# Interface mutations in a minibinder against a DUF1844 domain-containing protein

The target was a DUF1844 domain-containing protein. Its binding site was a largely helical surface on which lysines and arginines lay among hydrophobic and other polar side chains. All structures and binding effects described here were predicted by computation, and none was measured in a laboratory.

Target sequence: MSAEEKNPLHFHPPMADMFADEDSARFFQIVQMLQRSTMLHMGYLPDQENAFHYNLLEAKEGIEVLRMFQKKTLGNLTTQETQMLRTVISELQMQFTKAPQLHRKRQEEQAQSEVIRETFNKPQDGPVEDLSTSASSEEE

Starting minibinder, 65 residues: SMTRKEELEKKYNETKKELEELRKQYREFKEKMPDASPEDKKFVAADVAAKADFLKELKAEIAAA

Here is the predicted structure of the unmutated complex.
Amino acid sequence: MSAEEKNPLHFHPPMADMFADEDSARFFQIVQMLQRSTMLHMGYLPDQENAFHYNLLEAKEGIEVLRMFQKKTLGNLTTQETQMLRTVISELQMQFTKAPQLHRKRQEEQAQSEVIRETFNKPQDGPVEDLSTSASSEEE
Amino acid sequence: SMTRKEELEKKYNETKKELEELRKQYREFKEKMPDASPEDKKFVAADVAAKADFLKELKAEIAAA
Repeated sequence: MSAEEKNPLHFHPPMADMFADEDSARFFQIVQMLQRSTMLHMGYLPDQENAFHYNLLEAKEGIEVLRMFQKKTLGNLTTQETQMLRTVISELQMQFTKAPQLHRKRQEEQAQSEVIRETFNKPQDGPVEDLSTSASSEEE
Repeated sequence: SMTRKEELEKKYNETKKELEELRKQYREFKEKMPDASPEDKKFVAADVAAKADFLKELKAEIAAA
């Protein structure tokens, strides 16, 4: 058919004519917004500065909000809306269980990367980086 | 199409499969992260418990339908 099949710019377009009405589209948008925010807190997505974060308390709250939506909307969603919400919650819960391992792995990779960068930058005769006071080291 | 009770039963069966998978991931977490912080252990356990609680809620709703 068209070049669209050969050019997968659309990763998952749920906003086609699959929505029952405009409020269904708005429902999908807020669920996706919460999903992305929750994934950011779990370290699955970087922020604007390409940095990863880890705050399981905030991620838990994101999942709890979605579970609240699921419970309060029971009986009022289309089949598609119900399936999407169930899938999103299930995926987030699986990611949540894996998030501590991802975070540990990320910290190890970041520590190795900082060692390499620090060693390589030493010959420049001047301060090129100031990593001596990392805010991430104040978790207690 | 499907009755409300049949829809709930389908959701129950799907959620049960998801819980089984989540419990498997929880066992992997315990094996791979024995030194995880007490807070991380608490949150991950609550994650599994939340899915189990939802499954109980679906079962109760099926009985009421």

The binder met the site with two helices and their connecting loop. Each candidate was built from the best design so far, the incumbent, and compared with it.

## Candidate 1: A36V/D40E

The A36V/D40E variant was predicted to be a far weaker binder than the starting design. Binder Ala36, in the loop, had only grazed target Arg104, while Asp40 on binder helix 2 had hydrogen-bonded to target Tyr54 and rested against Tyr54 and Leu56. The variant could not be placed reliably, so contacts did not explain the loss, and this candidate alone could not separate the two mutations.

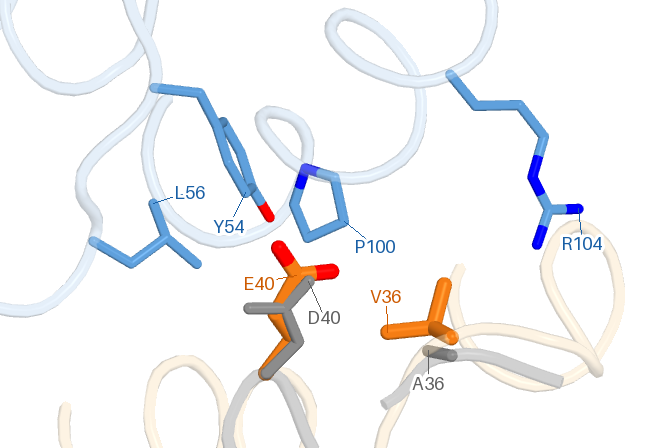
A36V/D40E overlaid on the incumbent's pose near target Tyr54, Leu56, Pro100 and Arg104, with old side chains gray, new ones orange and target residues blue. Each close-up shows one of several predicted models, with close polar atoms joined by dashes; the discussion ignores those that don't recur across predictions.

## Candidate 2: F43W/D47S

With F43W/D47S, the modelled complex was far less stable. On binder helix 2, Phe43 had packed against target Leu56, Leu57, Lys60 and Phe96, and binder Asp47 had touched target Gln93 and Phe96 and hydrogen-bonded to Thr97. No dependable binding mode emerged. The larger indole may have crowded its site, or serine may have been too short to replace aspartate.

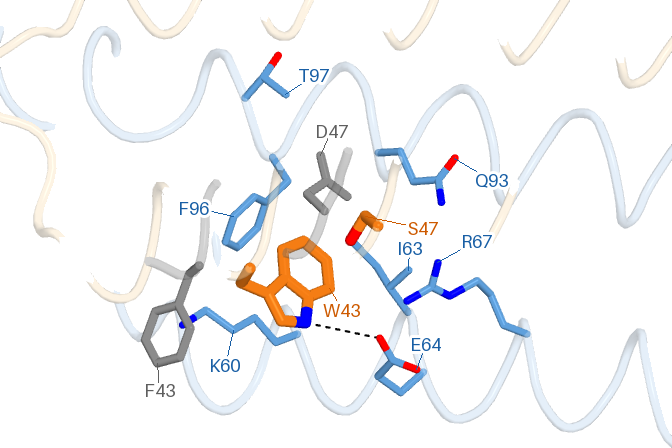
F43W/D47S with target Lys60, Gln93, Phe96 and Thr97.

## Candidate 3: Q25S

Q25S was predicted to be highly detrimental to binding. Gln25, on binder helix 1, had lain against target Met94, Thr97 and Lys98. Shortening it may have removed packing that this incumbent needed, although the variant's placement was too uncertain to confirm this. The starting design was retained.

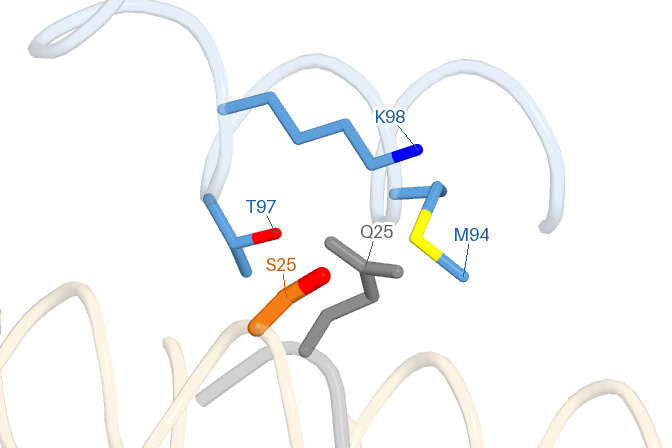
Q25S with target Met94, Thr97 and Lys98.

## Candidate 4: D40E

Predicted engagement of the target intensified with D40E. Binder Glu40 kept the hydrogen bond to target Tyr54 and the contact with Leu56, gave up packing against Tyr54, and reached target Pro100 and Arg104, forming a salt bridge with the latter. The extra methylene probably supplied the necessary reach.

The gain came despite losses elsewhere, including the salt bridge from binder Asp35 to target Arg104 and the backbone hydrogen bond from binder Ala50 to target Arg67. D40E was carried forward. Its benefit implicated A36V, alone or in combination, in the result for candidate 1.

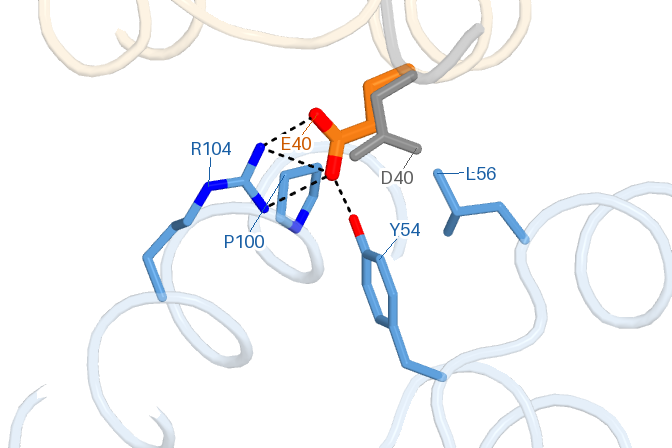
D40E with target Tyr54, Leu56, Pro100 and Arg104.

## Candidate 5: E18H

With E18H in the binder, computed binding worsened sharply. Glu18, on binder helix 1, had formed a salt bridge with target Arg86 and packed against Arg86 and Ser90. The variant had no well-defined position on the target. Histidine, mostly uncharged at neutral pH, was presumably a poor substitute for a carboxylate facing arginine.

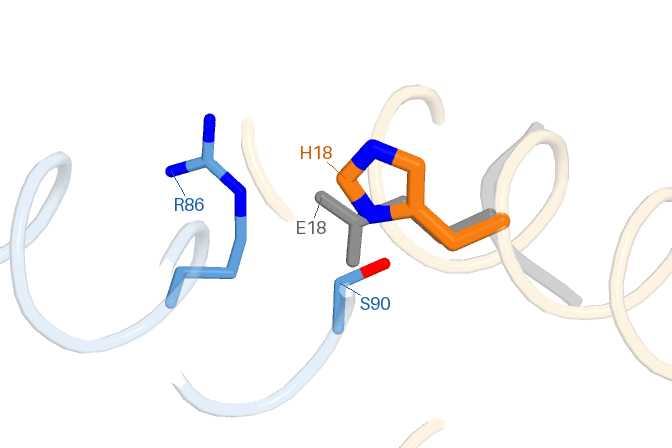
E18H overlaid on the incumbent's pose, with target Arg86 and Ser90.

## Candidate 6: E14S/E18Q

E14S/E18Q greatly loosened the binder's predicted grip. Binder Glu14 and Glu18, a helical turn apart, had both formed salt bridges with target Arg86. No reliable complex was obtained once both were neutralized. This suggested a need for negative charge near that arginine, although neither mutation was tested alone.

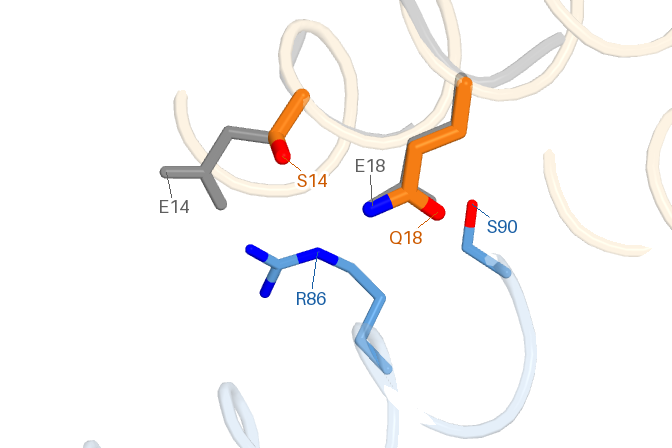
E14S/E18Q overlaid on the incumbent's pose, with target Arg86 and Ser90.

## Candidate 7: Q25S

The Q25S variant, built this time from the D40E incumbent, was predicted to be the stronger binder. Here binder Gln25 had contacted target Met94 and Thr97, but not Lys98. Ser25 preserved both contacts and added a hydrogen bond to target Thr97, and it was carried forward.

The same mutation had fared badly in candidate 3, which differed only at binder position 40. Glu40 may have seated the binder so that a short hydroxyl side chain could meet the threonine, making glutamine's length unnecessary.

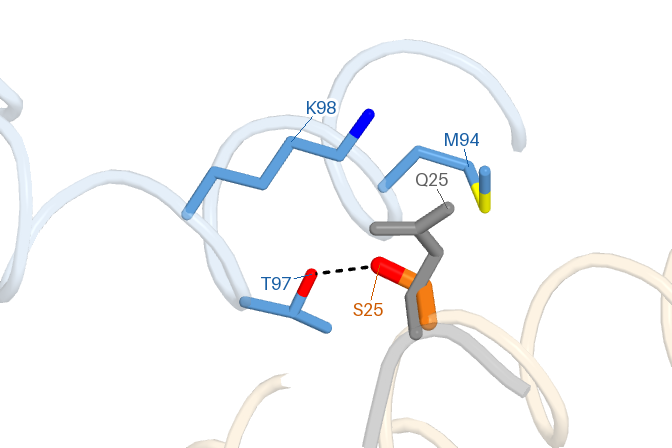
Q25S with target Met94, Thr97 and Lys98.

## Candidate 8: E18D/F54D

Once the binder acquired E18D/F54D, the modelled complex was more stable. Binder Asp18 retained the salt bridge to target Arg86 but lost glutamate's packing against Arg86 and Ser90. On binder helix 2, Phe54 had rested against target Gln70, whereas Asp54 formed a salt bridge with target Arg67.

Packing also lapsed between binder Phe43 and target Lys60, and between binder Ala50 and target Arg67. Pairing each arginine with a carboxylate plausibly outweighed these losses, but the contributions of the two mutations were not isolated. Both entered the incumbent.

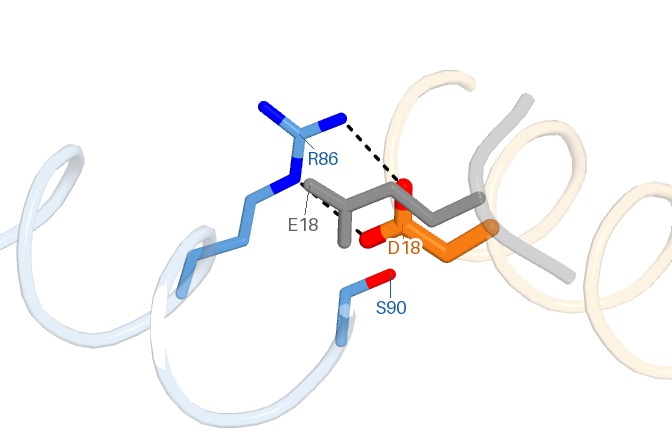
E18D with target Arg86 and Ser90.

## Candidate 9: E14K

E14K was predicted to be roughly neutral for binding. In this incumbent, binder Glu14 touched target Arg86 without a salt bridge. Lys14 kept that contact while bringing a positive charge close to the arginine. Any repulsion may have been offset as binder Asp18 gained a hydrogen bond to target Ser90 and binder Phe43 regained contact with target Lys60. The mutation was not adopted.

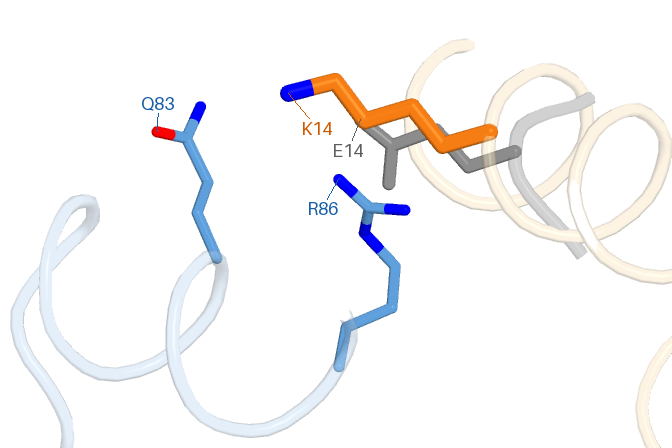
E14K with target Gln83 and Arg86.

## Candidate 10: K11D

Computed engagement by the K11D variant persisted essentially unchanged. Lys11, on binder helix 1, had made only marginal contact with target Leu74. Asp11 formed a salt bridge with target Arg86, but binder Asp18 lost its own, and binder Asp18 and Lys51 gained hydrogen bonds to target Ser90. The arginine appeared simply to exchange partners, and the incumbent stood.

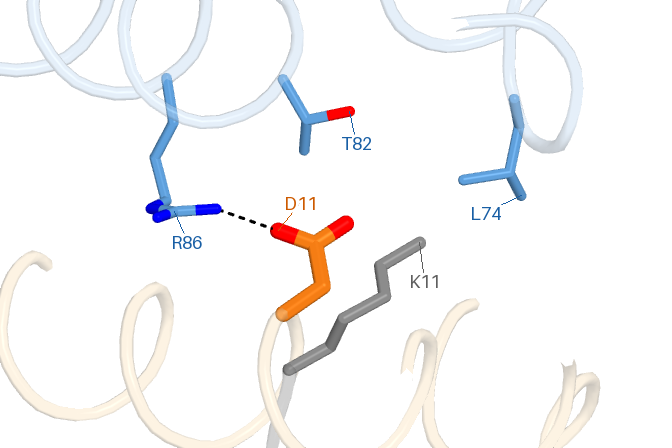
K11D with target Leu74, Thr82 and Arg86.

## Candidate 11: E40M

Predicted binding worsened greatly with E40M. Binder Met40 still packed against target Leu56 and Pro100 and added Phe96, but the hydrogen bond to target Tyr54 disappeared. The binder also shifted: its Ser25 lost the hydrogen bond to target Thr97, its Phe29 left target Pro100, and its Phe43 left target Leu56. The carboxylate therefore seemed to help hold both helices in register, a role that hydrophobic contact did not fill.

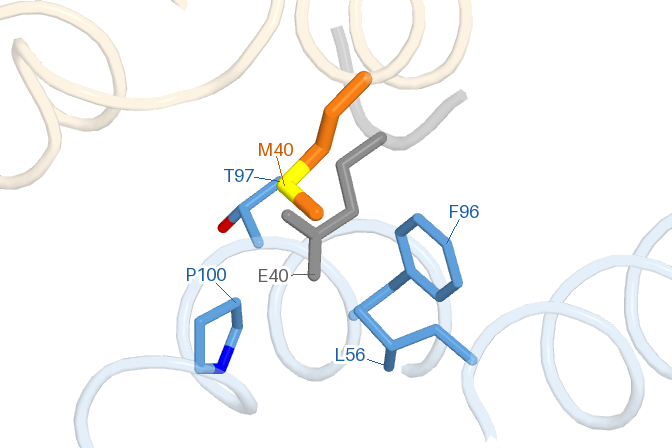
E40M, with the old binder overlaid on the new pose, near target Leu56, Phe96, Thr97 and Pro100.

## Candidate 12: K51I

K51I left the binder's modelled grip about as it was. Lys51, on binder helix 2, had hydrogen-bonded to target Gln93. Isoleucine packed against that residue instead, and binder Phe29 gained contact with target Thr97. Packing apparently compensated for the lost polar bond without surpassing it, and Lys51 was kept.

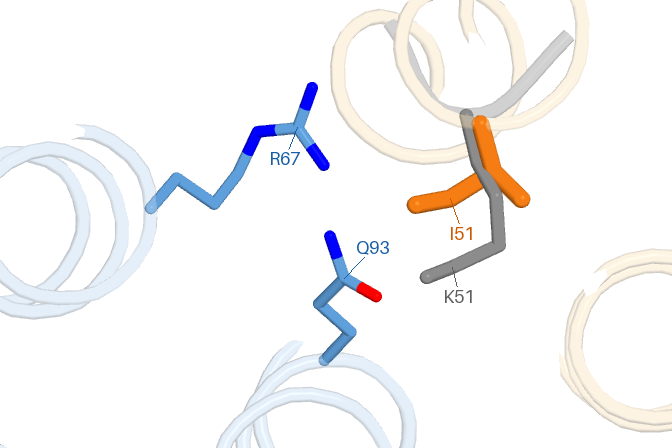
K51I with target Arg67 and Gln93.

## Candidate 13: D47E

The D47E variant was predicted to be neither clearly stronger nor weaker than the incumbent. Binder Asp47 had formed a salt bridge with target Lys60 and touched Gln93, close to the like charge of target Glu64. Glu47 kept all of these, and added packing against target Ile63 and Phe96 and a hydrogen bond to Gln93. Binder Glu14 also recovered its salt bridge with target Arg86. The contacts did not explain the lack of benefit, and Asp47 remained.

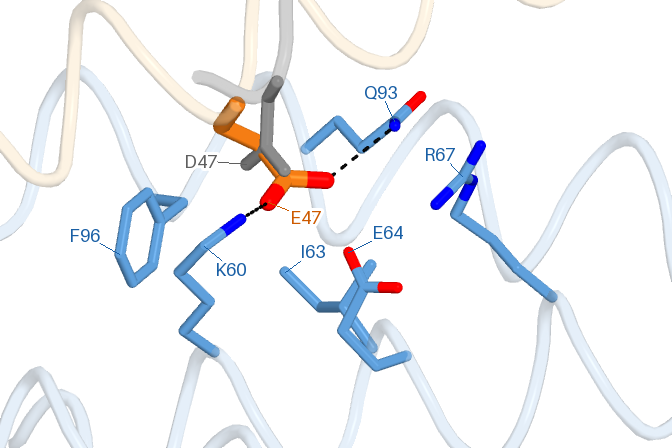
D47E with target Lys60, Ile63, Glu64, Gln93 and Phe96.

## Candidate 14: V44K

With V44K, the complex was expected to be far less stable. Val44, on binder helix 2, had sat against target Phe96 and Thr97. The variant yielded no trustworthy arrangement, possibly because a long, charged side chain could neither fit nor stay hydrated in the space that valine had occupied.

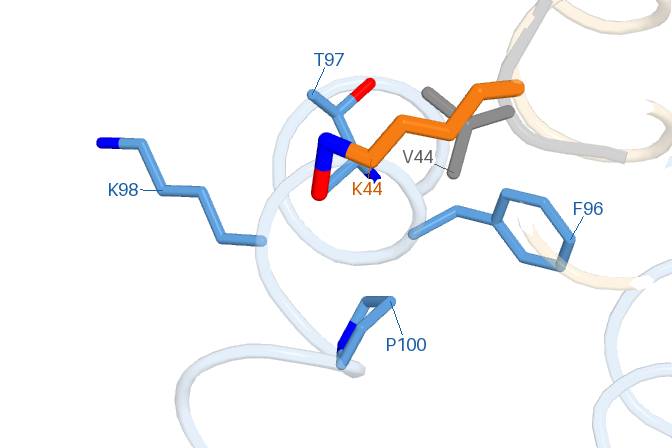
V44K with target Phe96, Thr97, Lys98 and Pro100.

## Candidate 15: E40K/A50L

E40K/A50L was computed to be severely detrimental to binding. Binder Glu40 had hydrogen-bonded to target Tyr54 beside Leu56 and Pro100, while Ala50 on binder helix 2 had just brushed target Arg67. The new contacts could not be established. Loss of the carboxylate was a plausible cause, consistent with E40M, but crowding by leucine could not be excluded.

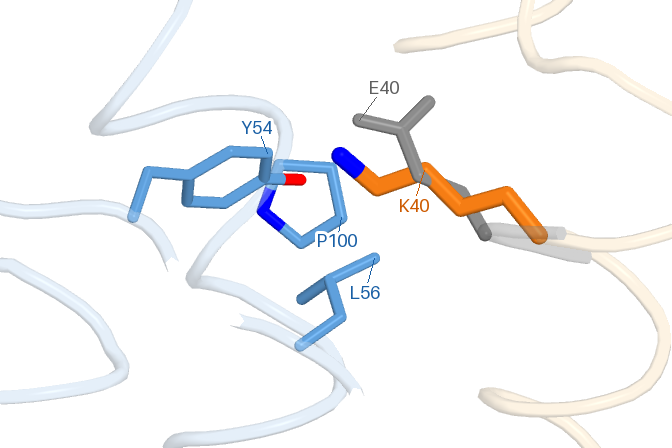
E40K overlaid on the incumbent's pose, with target Tyr54, Leu56 and Pro100.

## Candidate 16: A36L/F43Y

Predicted engagement by the A36L/F43Y variant waned steeply. Binder Ala36 had scarcely reached target Arg104, and binder Phe43 had nestled against target Leu56, Leu57 and Phe96. The variant found no convincing placement. A hydroxyl may have been unwelcome in that nonpolar patch, or a larger loop residue may have interfered, as suspected for A36V. Neither mutation was retained.

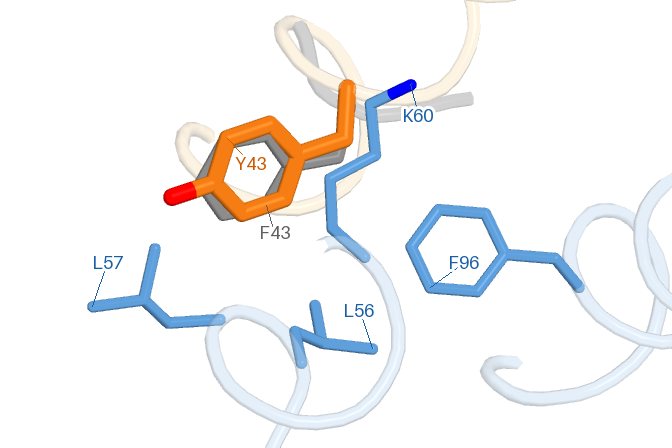
F43Y overlaid on the incumbent's pose, with target Leu56, Leu57, Lys60 and Phe96.

## Candidate 17: E14I

Computed binding held about steady with E14I. Binder Ile14 packed against target Arg86 as glutamate had, and binder Asp18 gained a hydrogen bond to target Ser90. Together with E14K, this suggested that charge at binder position 14 mattered little while Asp18 paired with the arginine. The incumbent was unchanged.

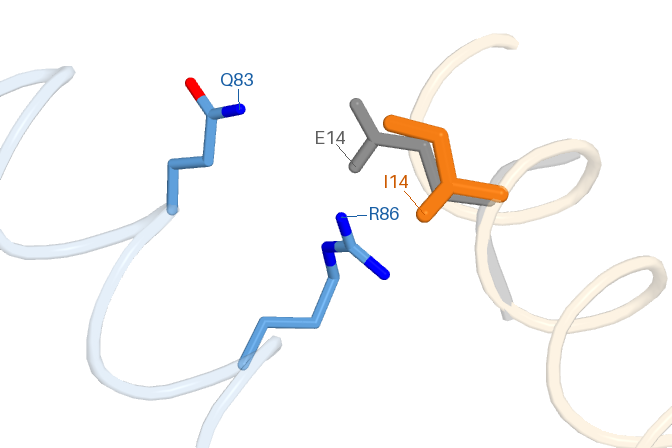
E14I with target Gln83 and Arg86.

## Final design: E18D/Q25S/D40E/F54D

Candidate 8 was the best design overall. It was predicted to bind far better than the starting design, and its interface was modelled with confidence.

Final sequence: SMTRKEELEKKYNETKKDLEELRKSYREFKEKMPDASPEEKKFVAADVAAKADDLKELKAEIAAA

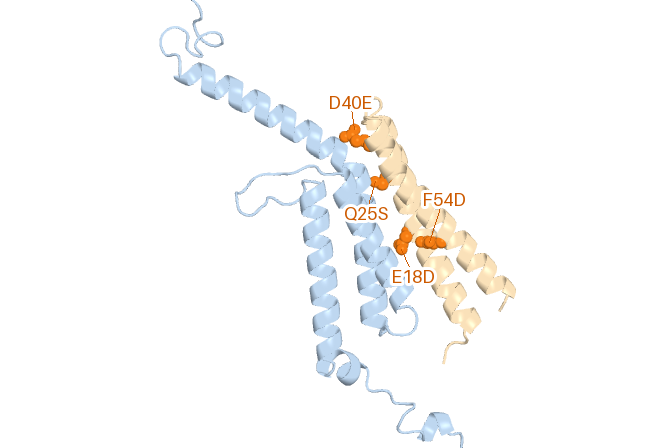
The whole final complex, with the target pale blue, the binder pale orange and side chains that differ from the start as orange spheres.

## What the predictions favored

The predictions favored a hydrophobic center flanked by well-placed carboxylates. Binder Phe43 and Val44 covered target Leu56, Leu57, Phe96 and Thr97, while binder Leu22, Phe29 and Met33, which were never varied, extended the packing along the target helix from Gln93 to Arg104. Glutamate was preferred at binder position 40, where it hydrogen-bonded to target Tyr54. Serine at binder position 25 suited target Thr97, but only with Glu40 present.

Acidic residues at binder positions 18, 47 and 54 paired with target Arg86, Lys60 and Arg67, respectively. Binder position 47 accepted either acid, position 14 tolerated lysine or isoleucine, and position 51 tolerated isoleucine. A further acid at position 11 brought no gain.

The predictions argued against removing the carboxylate at binder position 18 or 40 and against lysine at position 44. Larger residues at position 36, tryptophan or tyrosine at 43, serine at 47 and leucine at 50 also warranted caution, although each appeared only in a double mutant.